# Fitting an antibody to a charged, helical surface

A largely helical surface that mixes lysine, arginine and glutamate with leucine and alanine poses a chemical problem: a binder must accommodate charges while covering the nonpolar patches between them. Here that surface belongs to a muconolactone isomerase domain-containing protein from Bacteroidota, and the binder is an antibody Fv.

Target sequence, possibly a single domain: MARLSGKIRCNFAYTIKHKIMENQKNNIPDFTTPTTKILAIGRWTEKGLNPETRLPVMTKEVPATVRLYLTGAIEMWYVKPDLSGVVFIMNVADVDTAHQLLEKLPLGQAGMMEFDYTPLGPITPLRFLLSEEDAA

Starting Fv: VH: QVQLQQSRAELARPGASVKMSCKASGYTDTYGNIQWVKQRPGQALEWIGYINPYFGNTKNNQKFKDKATLTADKSSSTAYMQLSSLTSDDSAVYYCARRDDYESYWGQGTTLTVSS VL: DIVLTQSPAILSVTPGDSVSLSCRASQSIYFFLHWYQQRSHESPRLLITYADRLASGIPSRFSGNGSGTDFTLNINSVETEDFGMYFCQQDLLHPDTFGGGTKLEIK

The two are predicted to dock like this:
């Protein structure tokens, strides 16, 4: 910008070449990715360990989870084979929203399940495998 | 029959505290939450929060976090709400309620009047 | 907070009329919208849950529809016991919130 003085014809080409070489010297691509999904891994709390108190809440949990799924907020959901918890992939863009939605489920309201949340996004480094136009 | 019986009407002075009760009976399932709701005359209902009387969990509307404290006695199936630092804006009918998927049970309401 | 706006504020009808009450949410609440009736000097009574599901013991002249932000409570052939206040409530996100209400009154 500041190099667009009265010698613009010659200095313009030099300025552009210099900026290209500077970017090549600092060849560390920005791999940041926006959050577009949340992975939520649920685990039982002490309150959820008693089968006699868990079961009545679980019968309400299933319909409530289906209702949440039907909003599109839950993309995929699984139980762990050892029944130690559940796994959700959620179509929300921040952890606070995922937490609020899951906390309103019966197990969350009873304090029986807590979640660890991991933000996820597109694999943005894959853009560097696209077309020869990246050399321009 | 499922019933929520609330404590009687309260008259209080500004700056005081009151504690209301909501006793549940007739349930086959004691693991449900008790909601608390405020209704001022001619105004919309306001959700205060809930408590799970069996497990002890609470959730408060942020608007009421310094106003209302929710507690419960599991052995008597009774939920309590304490309102502190009372002002005239706290004059209202307060309901406790329980919601199942297709059913809703409400107490009869406790009227609080705060006057100088 | 999610704001629920109800209209009209007052609806005057004759028994036998059919009416519709509106509730609009400030953001999508999908189908997490519930309708309550409150007659004078009574506690609220659940009519419709999850936008269109009839609550237990509620007459079939009540129905609900809508999703997202726009919801309707319908009362086919209003009966004399139907006069009173009607309000909507959402419970998708905390804090749970209520609409300002529609008063259904006799013409």
């Amino acid at each position: 910008m500041a190099r667009l003085s009265g010698k613009i014809r010659c200095n313009f080409a030099y300025t552009i070449k210099h900026k290209i070489m500077e970017n090549q010297k600092n060849n560390i691509p920005d791999f940041t990715t926006p959050t577009t999904k949340i992975l939520a891994i649920g685990r039982w709390t002490e309150k959820g360990l008693n089968p006699e108190t868990r079961l009545p809440v679980m019968t309400k949990e299933v319909p409530a989870t289906v209702r949440l799924y039907l909003t599109g907020a839950i993309e995929m959901w699984y139980v762990k084979p050892d029944l130690s918890g559940v796994v959700f992939i959620m179509n929300v863009a921040d952890v606070d929203t995922a937490h609020q939605l899951l906390e309103k489920l019966p197990l969350g309201q009873a304090g029986m399940m807590e979640f660890d949340y991991t933000p996820l996004g597109p694999i943005t480094p894959l853009r560097f495998l696209l077309s020869e136009e990246d050399a321009a | 029959q499922v019933q929520l019986q609330q404590s009687r009407a309260e008259l209080a002075r500004p700056g005081a505290s009151v504690k209301m009760s909501c006793k549940a009976s007739g349930y086959t399932d004691t693991y449900g939450n008790i909601q608390w709701v405020k209704q001022r005359p001619g105004q919309a209902l306001e959700w205060i929060g809930y408590i799970n009387p069996y497990f002890g969990n609470t959730k408060n509307n942020q608007k009421f976090k310094d106003k209302a404290t929710l507690t419960a006695d599991k052995s008597s199936s009774t939920a309590y709400m304490q309102l502190s630092s009372l002002t005239s804006d706290d004059s209202a009918v307060y309901y406790c309620a329980r919601r199942d998927d297709y059913e809703s049970y409400w107490g009869q309401g406790t009227t609080l009047t705060v006057s100088s | 907070d999610i704001v629920l706006t109800q209209s009209p504020a007052i609806l005057s009808v004759t028994p036998g009329d059919s009416v519709s009450l509106s509730c609009r949410a400030s953001q999508s609440i999908y189908f997490f919208l519930h309708w309550y009736q409150q007659r004078s000097h009574e506690s609220p009574r659940l009519l419709i849950t999850y936008a269109d599901r009839l609550a237990s013991g509620i007459p079939s002249r009540f129905s609900g529809n809508g999703s997202g932000t726009d919801f309707t409570l319908n009362i086919n052939s209003v009966e004399t016991e139907d006069f009173g206040m009607y309000f909507c409530q959402q419970d998708l996100l905390h804090p749970d919130t209520f609409g300002g209400g529609t008063k259904l009154e006799i013409k």

Nothing here has been made or tested; structures and binding effects alike are computed. Numbering is sequential along each chain. Each candidate is built on, and compared with, the incumbent, the best design so far.

## 1. Heavy-chain 55, light-chain 31 and 92

Q: Heavy-chain Phe55 contacts target Lys47, Thr53, Ala110 and Met112. Light-chain Phe31 covers target Arg67, Leu70 and Thr71, and light-chain Leu92 meets target Leu101. Should I worry that heavy-chain F55L with light-chain F31Y/L92D might wreck binding?

A: Yes, binding is predicted to worsen greatly, and the incumbent stays. No reliable pose emerges. Aspartate may suit a leucine neighbour poorly, but no mutation is isolated.

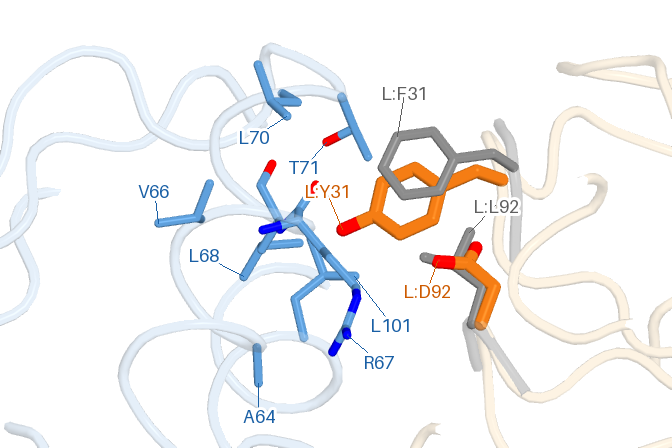
Light-chain F31Y/L92D overlaid on the earlier pose near target Arg67, Leu70, Thr71 and Leu101, with old side chains gray, new ones orange and target residues blue. Each close-up shows one of several predicted models, with close polar atoms joined by dashes; the discussion ignores those that don't recur across predictions.

## 2. Heavy-chain 55, light-chain 30 and 92

Q: Heavy-chain Phe55 and light-chain Leu92 sit as before, and light-chain Tyr30 rests against target Thr71. Does binding get worse or better with heavy-chain F55T and light-chain Y30F/L92F?

A: Better, the model predicts, making this the incumbent. Thr55 hydrogen-bonds to the backbone of target Ala110, while both new phenylalanines keep their predecessors' partners. Heavy-chain Arg98 no longer crowds the like-charged target Lys60, though heavy-chain Asp100 loses its salt bridge there. Credit cannot be divided.

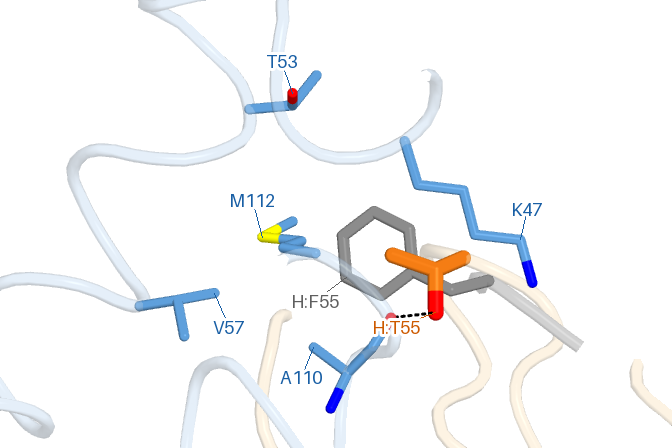
Heavy-chain F55T beside target Lys47, Thr53, Ala110 and Met112.

## 3. Light-chain 92

Q: Phe92, in CDR-L3, lies against target Leu101. Suppose light-chain F92E were present. Would the antibody become a poorer binder?

A: Yes, a poorer one by prediction, so Phe92 stays. Glutamate only grazes target Leu101 and Lys104, apparently surrendering nonpolar contact without earning a salt bridge.

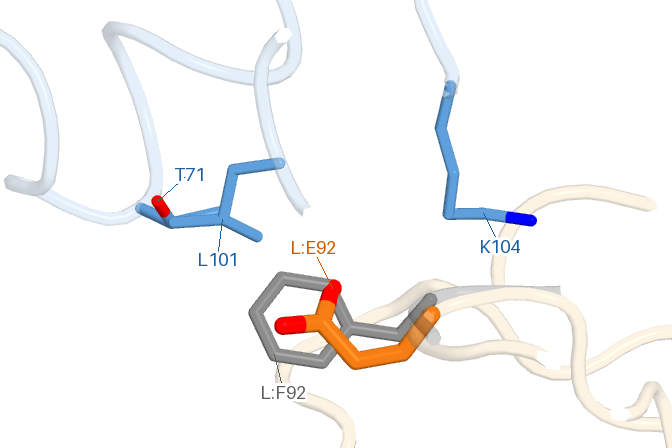
Light-chain F92E near target Leu101 and Lys104.

## 4. Light-chain 94

Q: His94, also in CDR-L3, leans on target Lys104. Is binding better after light-chain H94Y, or not?

A: Better, yes, as computed, and the mutation is carried forward. Tyrosine contacts target Glu103 and Lys104 and hydrogen-bonds to Gln109. Its larger ring probably covers more of these long side chains' carbon stems.

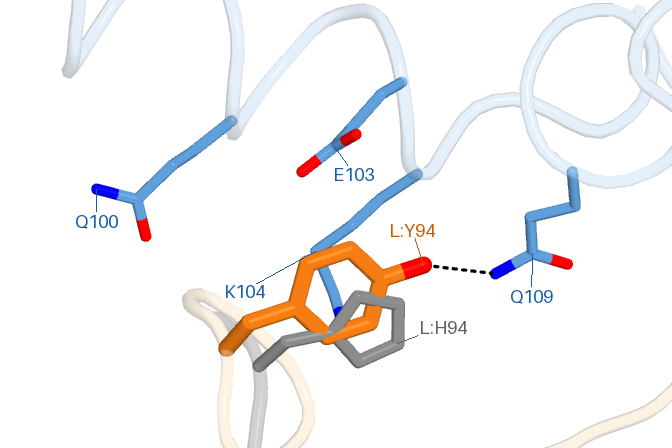
Light-chain H94Y among target Glu103, Lys104 and Gln109.

## 5. Heavy-chain 102, light-chain 31 and 96

Q: Heavy-chain Tyr102 brushes target Arg67. Light-chain Phe31 covers target Arg67, Leu70 and Thr71, and light-chain Asp96 pairs with target Lys104. What would you anticipate from heavy-chain Y102R with light-chain F31D/D96Y?

A: A steep predicted decline, leaving the incumbent in place. The pose shifts and Arg102 finds no stable partner. Asp31 forms a salt bridge with target Arg67 but abandons Leu70, while Tyr96 touches target Lys104 without pairing its charge. The new bridge seemingly cannot offset the losses.

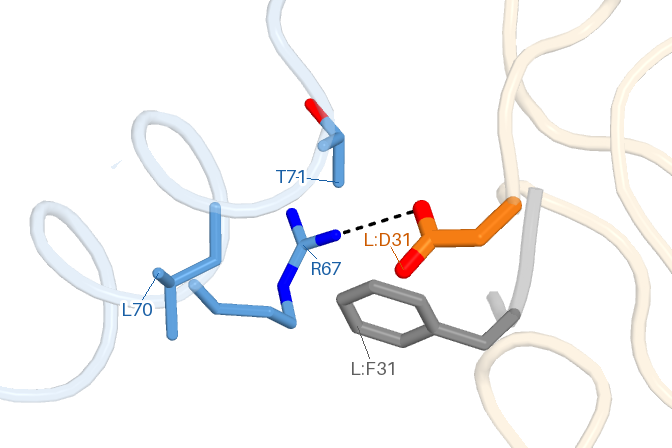
Light-chain F31D beside target Arg67, Leu70 and Thr71.

## 6. Heavy-chain 57

Q: Asn57, in CDR-H2, hydrogen-bonds to the backbone of target Gln109 and touches Ala110 and Gly111. Should I fear for binding with heavy-chain N57R?

A: No, predicted binding is about the same, and Asn57 stays. Arginine trades the hydrogen bond for a salt bridge with target Glu103, while light-chain Phe31 loses touch with target Thr71. Gains and losses may cancel.

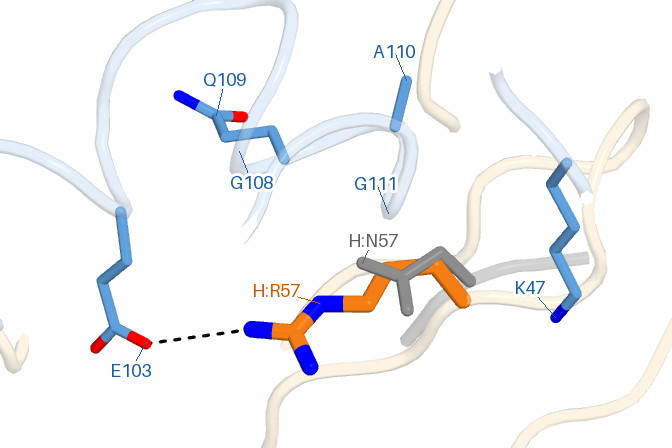
Heavy-chain N57R near target Glu103, Gln109, Ala110 and Gly111.

## 7. Light-chain 31

Q: Phe31, in CDR-L1, spans target Arg67, Leu70 and Thr71. Is binding worse or better with light-chain F31A?

A: Worse, most likely, according to the model, so Phe31 remains. Alanine makes no lasting target contact, presumably because a methyl group cannot reach the helix that the ring covers.

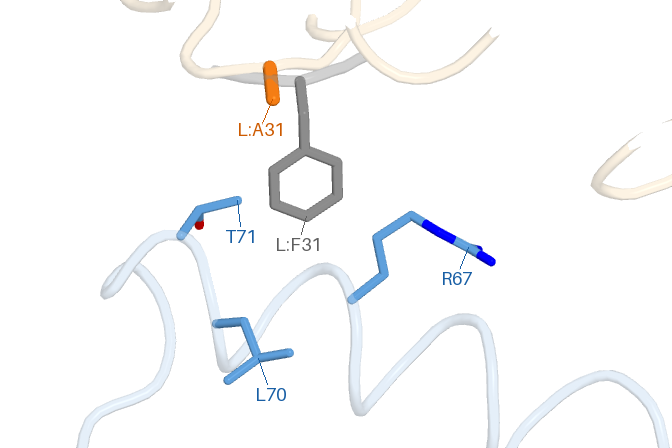
Light-chain F31A opposite target Arg67, Leu70 and Thr71.

## 8. Light-chain 91, 92 and 94

Q: Asp91 hydrogen-bonds through its backbone to target Lys104, Phe92 meets target Leu101, and Tyr94 contacts target Glu103, Lys104 and Gln109. Would light-chain D91S/F92Y/Y94F make a poorer binder?

A: No, a better one is predicted, and it becomes the incumbent. Ser91 keeps the backbone bond and Tyr92 stays on target Leu101. Phe94 keeps all three partners without the hydrogen bond, suggesting that its ring matters more than a hydroxyl. These contacts do not explain the gain.

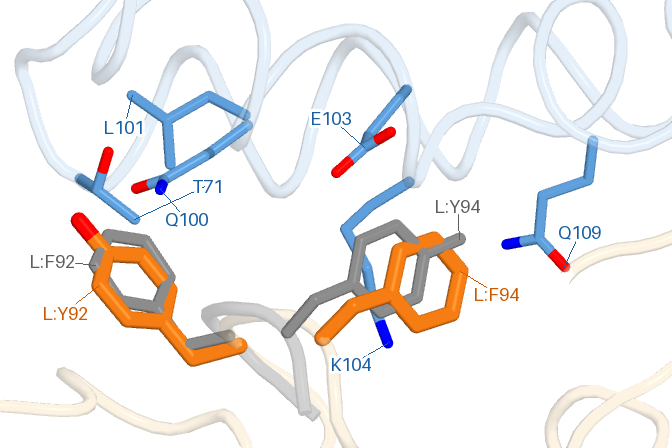
Light-chain F92Y/Y94F near target Leu101, Glu103, Lys104 and Gln109.

## 9. Heavy-chain 59, light-chain 30 and 92

Q: Heavy-chain Lys59 pairs with target Glu103, while light-chain Phe30 and Tyr92 touch target Thr71 and Leu101, respectively. Is binding better after heavy-chain K59Q with light-chain F30W/Y92D?

A: No, it is predicted to be far worse; the incumbent holds. No dependable pose is found. The removed positive charge, the bulkier tryptophan or another acid at 92 could each contribute.

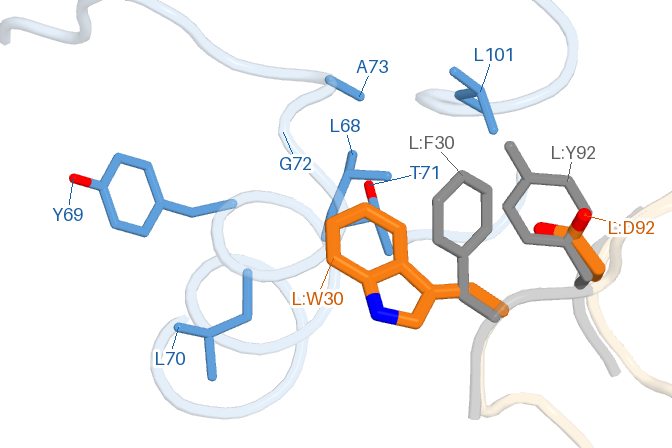
Light-chain F30W/Y92D overlaid on the earlier pose near target Thr71 and Leu101.

## 10. Heavy-chain 52 and 101, light-chain 93

Q: Heavy-chain Asn52 touches target Ala110, heavy-chain Asp101 pairs with target Arg67, and light-chain Leu93 meets target Gln100. What would you expect from heavy-chain N52Y/D101I with light-chain L93H?

A: A large decline in computed binding, so nothing is kept. The model cannot place this candidate confidently. Isoleucine cannot form a salt bridge and Tyr52 may crowd its site, but the cause is unresolved.

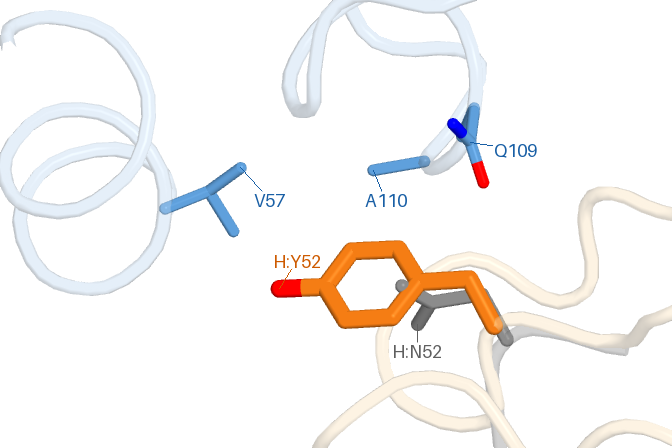
Heavy-chain N52Y overlaid on the earlier pose near target Val57, Gln109 and Ala110.

## 11. Heavy-chain 54, light-chain 32 and 92

Q: Heavy-chain Tyr54 lies on target Thr53, Val57 and Met112, hydrogen-bonding to Thr53's backbone. Light-chain Phe32 covers target Arg67 and Thr71, and light-chain Tyr92 meets target Leu101. Might heavy-chain Y54N with light-chain F32T/Y92S wreck binding?

A: Yes, binding is predicted to worsen sharply, and the incumbent stands. Asn54 and Ser92 merely skim the target, and Thr32 has no consistent contact. Small polar groups probably leave bare what the rings cover.

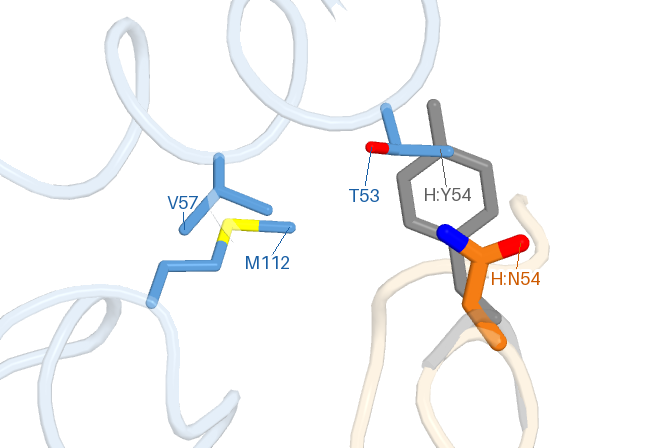
Heavy-chain Y54N beside target Thr53, Val57 and Met112.

## 12. Light-chain 30, 92 and 94

Q: Phe30 touches target Thr71, Tyr92 meets target Leu101, and Phe94 spans target Glu103, Lys104 and Gln109. Does light-chain F30Y/Y92R/F94L help or hurt binding?

A: It is expected to hurt badly and is not kept. No trustworthy pose results. Since the starting design accommodates Tyr30, suspicion falls more on the charge at 92 or the lost ring at 94.

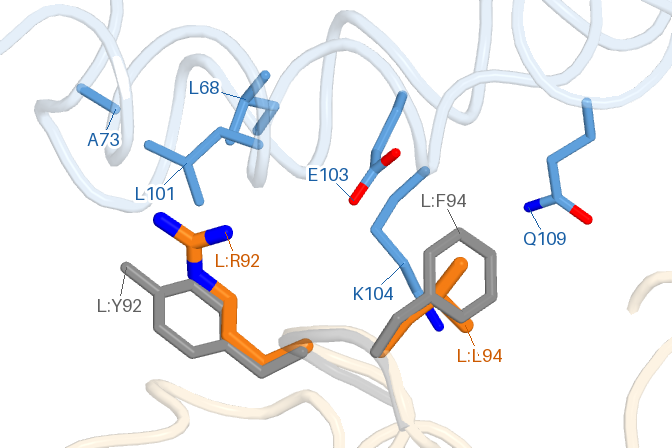
Light-chain Y92R/F94L overlaid on the earlier pose near target Leu101, Glu103, Lys104 and Gln109.

## 13. Heavy-chain 33, 54 and 101

Q: Asn33 hydrogen-bonds to target Gln109, Tyr54 covers target Thr53, Val57 and Met112, and Asp101 pairs with target Arg67. Suppose heavy-chain N33S/Y54M/D101P were present. Would binding be poorer?

A: Yes, much poorer by prediction; the incumbent remains. Ser33 keeps the hydrogen bond, but Met54 hardly reaches its patch, and Pro101 touches target Arg67 without a salt bridge. Those two losses plausibly explain the drop.

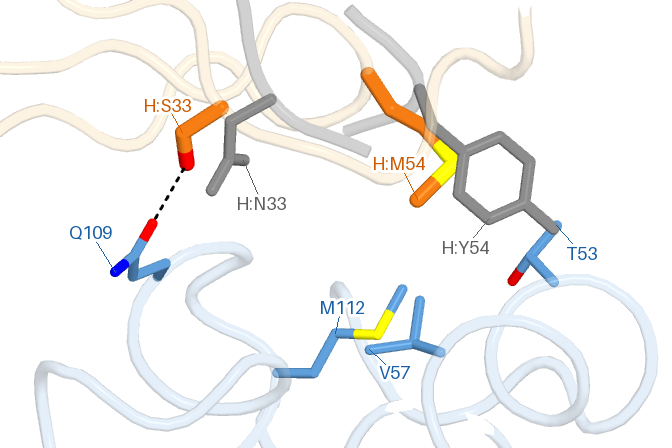
Heavy-chain N33S/Y54M near target Thr53, Val57, Gln109 and Met112.

## 14. Heavy-chain 33 and 101, light-chain 50

Q: Heavy-chain Asn33 bonds to target Gln109, while heavy-chain Asp101 and light-chain Tyr50 both engage target Arg67. Is binding better after heavy-chain N33F/D101E with light-chain Y50F, or not?

A: Not better: it is modelled as worse, and the incumbent stays. Glu101 and Phe50 preserve their predecessors' contacts, and Phe33 reaches target Glu103, Lys104 and Gln109. However, the pose shifts and heavy-chain Tyr50 loses target Gln109, perhaps displaced by the added bulk.

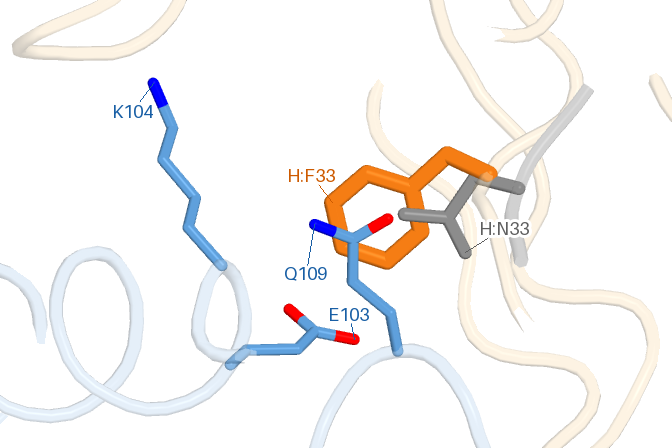
Heavy-chain N33F near target Glu103, Lys104 and Gln109, with the old binder overlaid on the new pose.

## What this target wants

Candidate 8 is the overall best, predicted to bind far better than the start through a confidently modelled interface. It carries heavy-chain F55T and light-chain Y30F/D91S/L92Y/H94F.

Final Fv: VH: QVQLQQSRAELARPGASVKMSCKASGYTDTYGNIQWVKQRPGQALEWIGYINPYTGNTKNNQKFKDKATLTADKSSSTAYMQLSSLTSDDSAVYYCARRDDYESYWGQGTTLTVSS VL: DIVLTQSPAILSVTPGDSVSLSCRASQSIFFFLHWYQQRSHESPRLLITYADRLASGIPSRFSGNGSGTDFTLNINSVETEDFGMYFCQQSYLFPDTFGGGTKLEIK

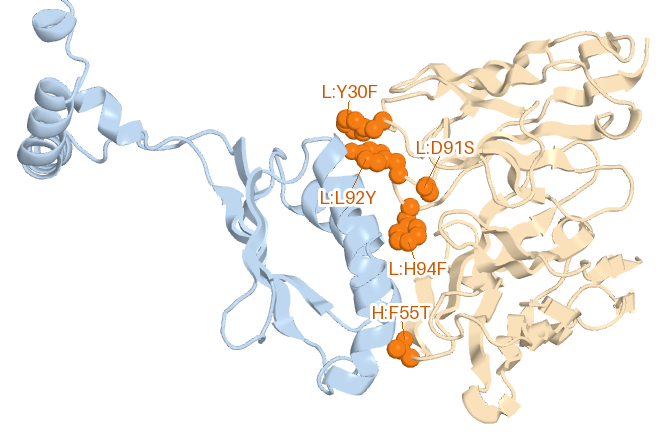
The final complex, with the target pale blue, the binder pale orange and side chains that differ from the start as orange spheres.

The predictions favor aromatic rings at light-chain 31 against target Arg67 and Leu70, at light-chain 92 against target Leu101, and at light-chain 94 across target Glu103, Lys104 and Gln109. Single mutations support each choice. Grouped mutations also point, less firmly, to rings at light-chain 32 and heavy-chain 54.

Around target Gln109 and Ala110, the favored design uses compact polar residues: heavy-chain Asn33, Asn52, Thr55 and Asn57, although arginine does about as well at 57. Its salt bridges join heavy-chain Asp29 and Asp100 to target Lys60, heavy-chain Lys59 to target Glu103, heavy-chain Asp101 to target Arg67, and light-chain Asp96 to target Lys104.

The predictions favor keeping those pairs, avoiding charge at light-chain 92, and not trading the contacting rings for small side chains. An added salt bridge alone does not ensure better computed binding.